The starting design is a nanobody set against a largely helical surface of an HTH arsR-type domain-containing protein from Armatimonadota, which it meets with all three CDRs and part of its framework. All structures and binding outcomes here are computer predictions, not measurements.

Target sequence: MNDIVLLGKALSDPTRVRILHALLHSDLCVCEMVDALELGQSTLSAHLQTIRQAGIVETSRRHKMVSYSLAEEARQLIAPIFRLSEPALSADHRLTRDCSRIQERLGLRSHGQCIYGPGQLDRGEDTKK

Starting nanobody: EVQLQASGGGLVQAGGSLRLSCAASRSISDLRVLGWYRQAPGKQRELVASINDVDVKTYPDSVKGRFAISRDNAENTVYLQMNSLKPEDTAVYYCNTIDRRSEQFWGQGTQVTVSS

Structure prediction before any mutation:
Amino acid sequence: MNDIVLLGKALSDPTRVRILHALLHSDLCVCEMVDALELGQSTLSAHLQTIRQAGIVETSRRHKMVSYSLAEEARQLIAPIFRLSEPALSADHRLTRDCSRIQERLGLRSHGQCIYGPGQLDRGEDTKK
Amino acid sequence: EVQLQASGGGLVQAGGSLRLSCAASRSISDLRVLGWYRQAPGKQRELVASINDVDVKTYPDSVKGRFAISRDNAENTVYLQMNSLKPEDTAVYYCNTIDRRSEQFWGQGTQVTVSS
């Protein structure tokens, strides 16, 4: 019962759905999520706290970067929901933009690690806070 | 570590079709994302299609409705079906994957040339 309720809370907000969908693609650091999802850092942090309190994500640190990943058990619960919703998700312009921006950030990694913080990309200013 | 081998490129007339294949050195069922990118001369590499392990697909507007990504887990192969090809689709096409550790791996490119 509790796992279903906590999952429902995580999925009850469009921004949290976007975050979870992004984490299905890759483990992401906060800077990558801020840039890819075009969210304010405080807004992202609040949503990540809700998702983390639900036990859906795990964190790890490397140097000054915190990386988020879906916990494997939570992934097993979330994946069927996204799979059943695939036609609507694939058609969503915001999610398409999110995915394109995620792929761009992943191309900027060094040895699989995020090395650019928010606003540190080749200026081409990458954040529009 | 994943090795990727892209193939199926070639010369085709505008309005024609091609199907690209990308064979992986390990099971693609263990991979989080499979995708195709292209790079035209003098341009930045761009995403043209991706599919994740829950089959959500992403296409930019420039190819949406004309290109289709699919995968065959039994053959460890991802495909890009390209229809209604235009001269601006001329590029080197690369396949790419993101593994469970969120590391990226790139295949060698295959040339696609669309003549008018």

Numbering is sequential along each chain and follows no antibody scheme. In CDR1, R32 forms a salt bridge with target D27, and V33 rests on H25. In CDR2, D53 and K57 pair with target R75 and E86, while N52 touches H25. The same loop lays V54 against target A79 and R83, V56 against H21, E86 and L89, and T58 against T96 and C99. In CDR3, I98 and Q104 meet target L106, and S102 hydrogen-bonds to S26, D27 and R109. Framework residues Y37 and L47 lean on target Q103.

The first step is V56L in CDR2, and predicted affinity is lower. The valine touches target H21, E86 and L89, whereas the longer leucine keeps E86 and trades the others for F82. Binder R32 also loses its salt bridge to target D27, suggesting that in this setting the extra bulk disturbs the fit elsewhere. The starting design remains the running best.

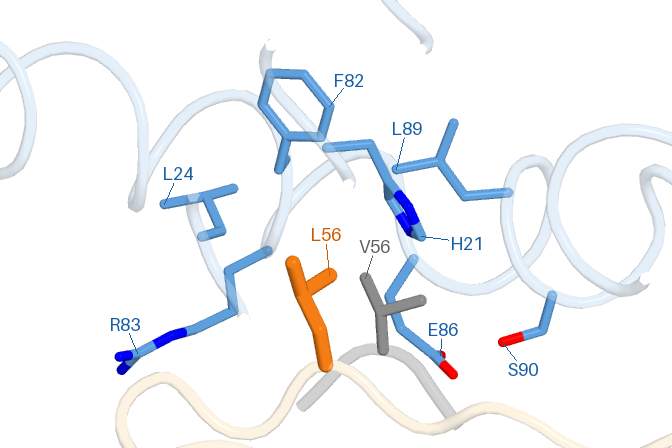
V56L is shown with the old side chain in gray, the new one in orange and target residues, including H21, F82, E86 and L89, in blue. The close-ups each come from a single predicted structure, whose polar contacts are dashed; the text goes by what most predictions agree on, which may be fewer bonds.

With Y59Q, also in CDR2, predicted binding is weaker. The tyrosine only grazes target T96, and the glutamine does little more. However, the R32 salt bridge to target D27 and the K57 backbone hydrogen bond to target S90 both disappear, so the ring may help indirectly by supporting the nanobody's shape. Y59 stays.

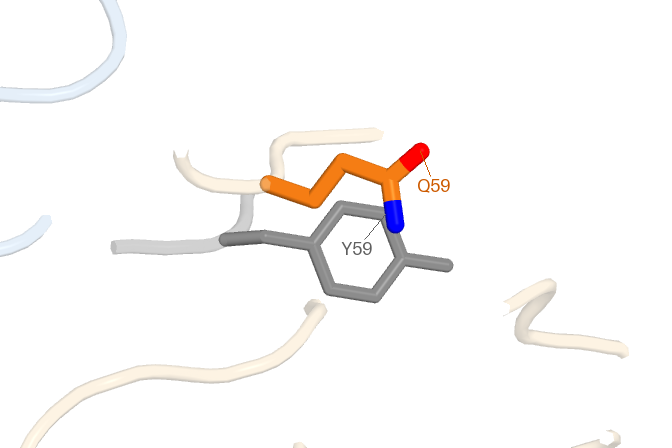
Y59Q is shown with no target residue near enough to draw.

R100Q in CDR3 leaves predicted binding essentially unchanged. The arginine merely brushes target E72 and the glutamine finds no lasting partner, so this charge seems to matter little. The mutation is not kept.

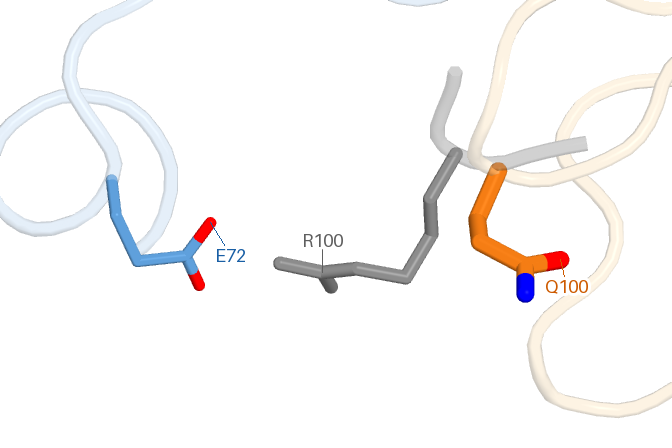
R100Q is shown near target E72.

The next step, E103Y in CDR3, is expected to reduce affinity. The glutamate makes only marginal contact with target G112, yet with tyrosine the nanobody cannot be placed reliably. The contacts do not explain this result, and E103 stays.

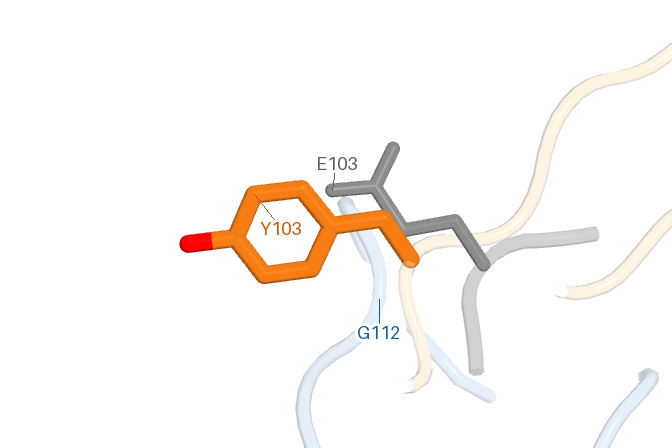
E103Y is shown near target G112.

For D53L/V56Y/T58M, predicted affinity is about the same as that of the running best. L53 gives up the salt bridge to target R75, while Y56 spreads over H21, L89, S90 and C99, and M58 extends to S100. Binder R32 gains a hydrogen bond to the backbone of target L23, but K57 loses its bond to S90. Gains and losses may cancel, and the set is left behind.

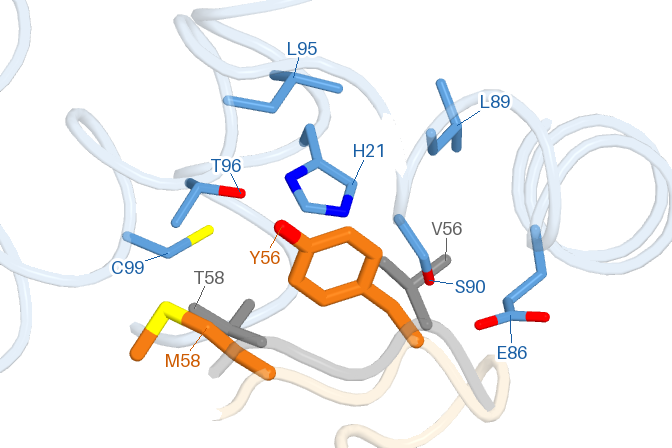
V56Y and T58M are shown with target H21, E86, L89, S90, T96 and C99.

With D53A/V54G, predicted binding is much weaker. The pair removes both the carboxylate that meets target R75 and the side chain lying against A79 and R83, and no dependable placement emerges. Losing adjacent polar and nonpolar contacts is a plausible cause, though this step cannot separate the two. Neither mutation is kept.

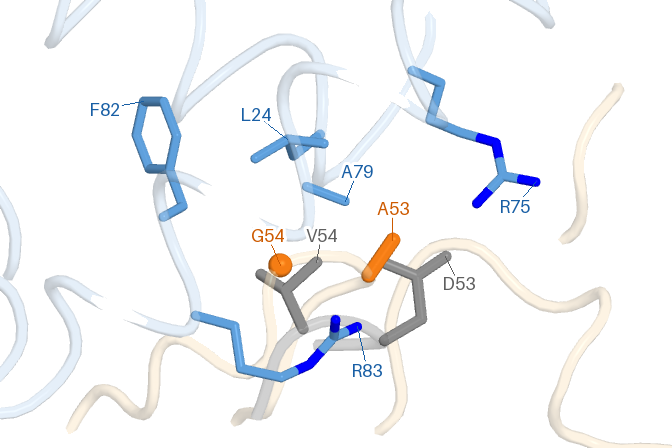
D53A and V54G are shown with target L24, R75, A79, F82 and R83.

D53E/T58L is expected to enhance affinity greatly. E53 keeps the salt bridge to target R75 with a longer side chain. At binder position 58, contact moves from target T96 and C99 to L95 and T96, giving the new leucine a hydrophobic partner. Binder R32 also gains hydrogen bonds to the backbone of target L23 and L24 and settles against S26. Added reach and better nonpolar packing may both help, but neither is tested alone. This design becomes the running best.

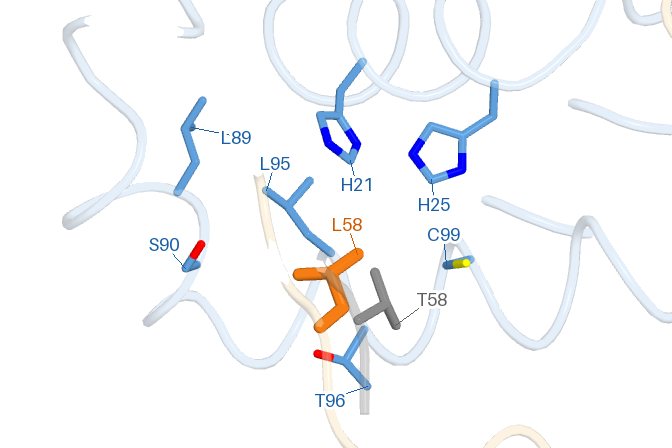
T58L is shown among target residues including L89, S90, L95, T96 and C99.

On that background, N52V in CDR2 makes predicted affinity much lower. The asparagine here hydrogen-bonds to target H21 and H25. Valine touches L24 and H25 but cannot make those bonds, and binder R32 loses its bond to the L24 backbone. A branched, nonpolar side chain may sit poorly beside the histidines, and N52 is retained.

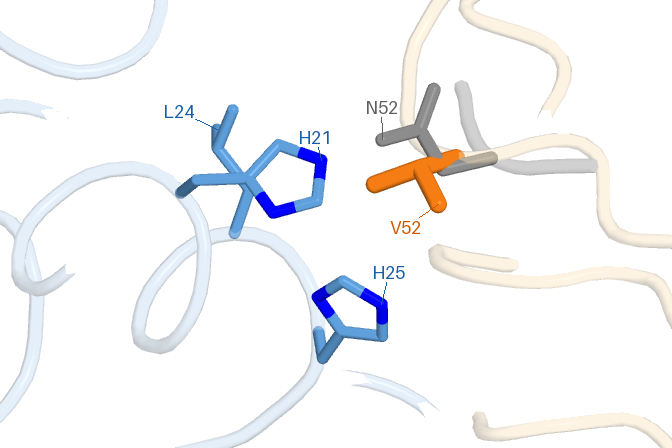
N52V is shown with target H21, L24 and H25.

Predicted binding is sharply reduced by I98L in CDR3. Both isomers contact target L106, and leucine also reaches S26, so lost contacts offer no explanation. One possibility is that branching next to the backbone, which isoleucine has and leucine lacks, helps hold CDR3 in shape. The running best stands.

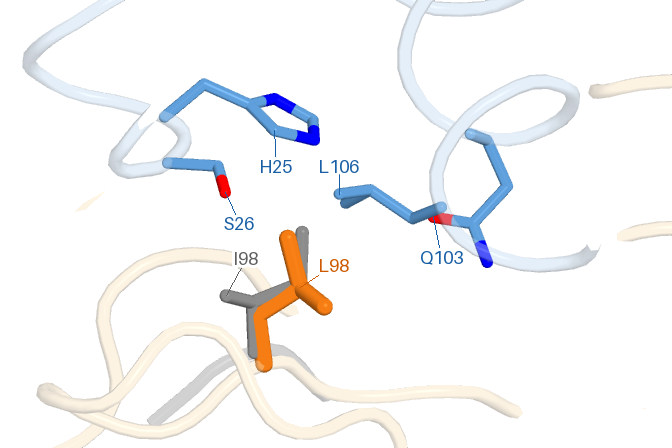
I98L is shown with target H25, S26, Q103 and L106.

R32I in CDR1 gives much weaker predicted binding. Although it lies near the like charge of target R75, the arginine pairs with D27, hydrogen-bonds to the backbone of L23 and L24, and lies along H25 and S26. Isoleucine has neither the reach nor the polar groups for this, which probably explains why the binding mode becomes uncertain. R32 stays.

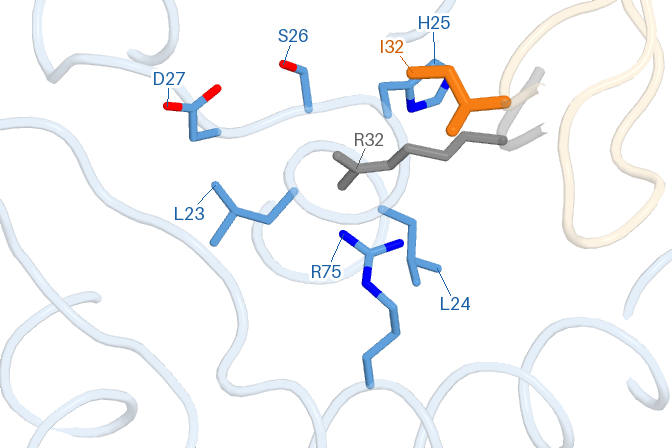
R32I is shown with target L23, L24, H25, S26, D27 and R75.

With R101G in CDR3, predicted affinity is higher. Neither residue holds a steady contact with the target, so the cause is presumably indirect. Glycine may let the loop turn more easily, or removing a positive charge may help. R101G joins D53E/T58L in the running best.

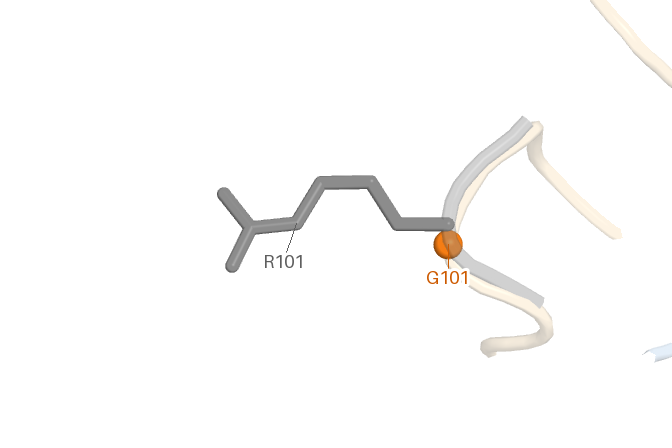
R101G is shown with no target residue close enough to appear.

N52T/L58Y/S102A is expected to reduce affinity severely. It alters three contact points at once: N52 at target H21 and H25, L58 at L95, T96 and C99, and S102 at S26 and D27. The resulting complex is too uncertain to read. Lost hydrogen bonds or crowding by the tyrosine could be responsible, and all three mutations are dropped.

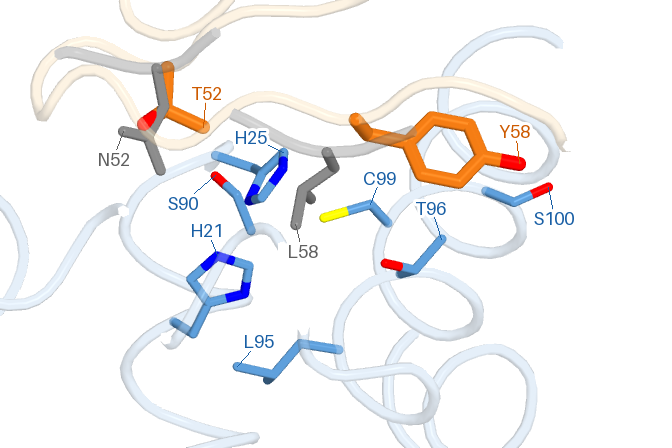
N52T and L58Y are shown with target H21, H25, L95, T96 and C99.

V54G, now made alone, weakens predicted binding. Valine sits against target A79, F82 and R83, whereas glycine offers only a hydrogen bond between its backbone and that of R83. Nearby, binder K57 loses its salt bridge to target E86. The site appears to need some nonpolar side chain, and glycine may also loosen the loop. The mutation is set aside.

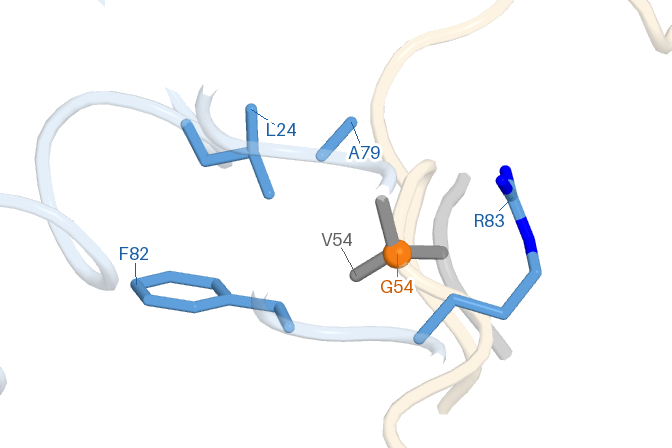
V54G is shown with target L24, A79, F82 and R83.

For I98Y/S102Y, predicted affinity is far lower. Y98 still touches target L106, while Y102 gives up serine's hydrogen bond to S26 and engages D27 and R62. The nanobody shifts, and its R32 comes away from target S26. The rings may be too large for the earlier seating, with the new contacts failing to compensate. Neither is carried forward.

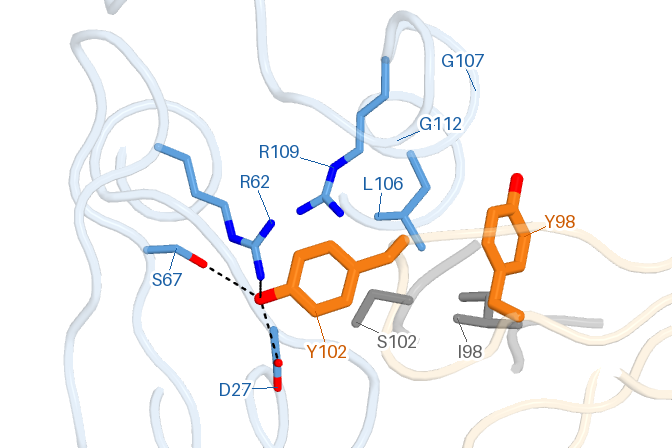
I98Y and S102Y are shown with target residues including D27, R62, L106 and R109.

Predicted binding is greatly reduced with V54W/Q104Y. Large aromatics replace the valine against target A79, F82 and R83 and the glutamine that hydrogen-bonds to target Q103, and the nanobody no longer finds a convincing position. Crowding at either site is plausible. The running best is unchanged.

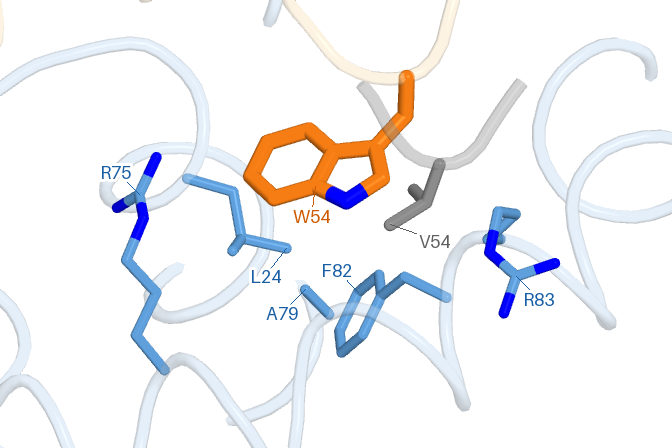
V54W is shown with target L24, R75, A79, F82 and R83.

With V54A/V56L/I98V, predicted binding is stronger. A54 still meets target A79, F82 and R83, V98 still meets L106, and L56 adds S90 to E86 and L89. Binder E53 and D61 gain contacts with target L24 and H93, respectively, and the K57 backbone bonds to E86. Binder N52 loses its contacts with both histidines, so those bonds are dispensable in this arrangement. Because V56L alone lowers predicted affinity in the starting design, its effect may depend on its surroundings, perhaps on room freed by A54. All three mutations enter the running best, with none singled out for credit.

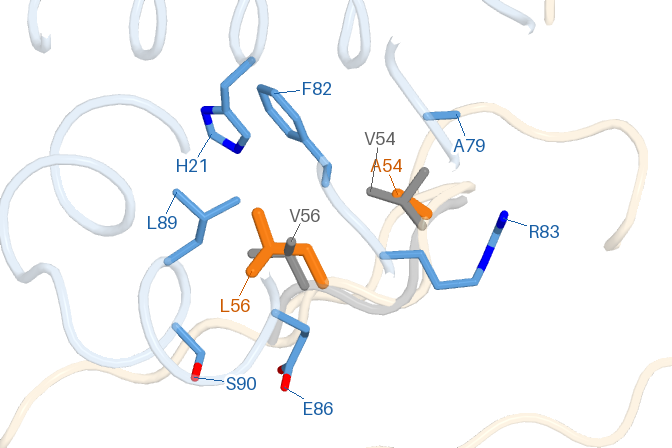
V54A and V56L are shown with target A79, F82, R83, E86, L89 and S90.

R32S/S50L/L58Y makes predicted affinity much lower. S32 only skims the target, losing arginine's salt bridge to D27 and hydrogen bond to L23. L50 gains packing against target C99 and Q103, and Y58 exchanges L95 for C99. Loss of the arginine is a likely contributor, given the result for R32I, but the other mutations may share the cost. The set is not kept.

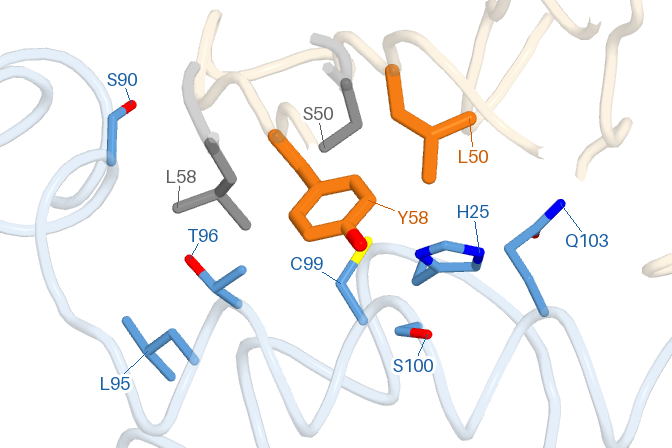
S50L and L58Y are shown with target residues including L95, T96, C99 and Q103.

The best design overall carries D53E/V54A/V56L/T58L/I98V/R101G. Its predicted affinity is much higher than that of the starting design, and its interface is modelled with confidence.

Final nanobody: EVQLQASGGGLVQAGGSLRLSCAASRSISDLRVLGWYRQAPGKQRELVASINEADLKLYPDSVKGRFAISRDNAENTVYLQMNSLKPEDTAVYYCNTVDRGSEQFWGQGTQVTVSS

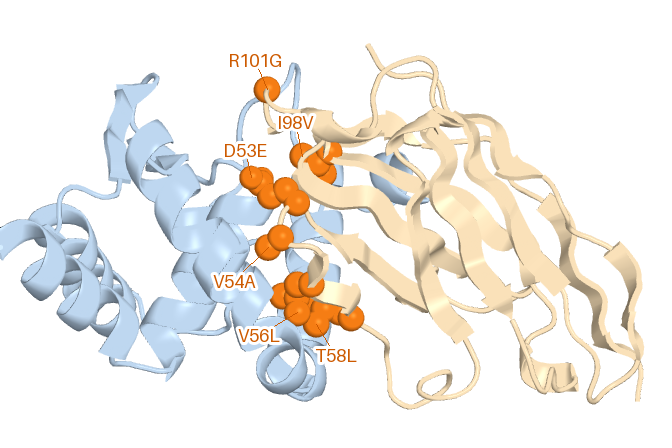
The whole final complex is shown with the target in pale blue, the nanobody in pale orange and the mutated side chains as orange spheres.

Against this target, the predictions favor polar anchors combined with modestly sized nonpolar side chains. The main anchors are arginine at binder position 32, for target D27 and the nearby backbone, and an acid at 53, for target R75. Glutamate there does best in company with leucine at 58, which meets target L95 and T96. Binder position 54 suits alanine or valine against target A79, F82 and R83. Position 56 takes valine or, depending on its neighbors, leucine against target E86 and L89. In CDR3, the favored designs have isoleucine or valine at 98 against target L106, glycine at 101, and serine at 102 for target S26 and D27, although that serine is never varied alone.

The predictions argue against replacing binder R32, and against valine at 52, glycine at 54 or leucine at 98. Large aromatics at 54, 58, 98, 102 and 104 also fare poorly, though they appear only in combinations. Binder Y59 and E103 hardly touch the target, yet the mutation tried at each lowers predicted affinity, so both are worth keeping.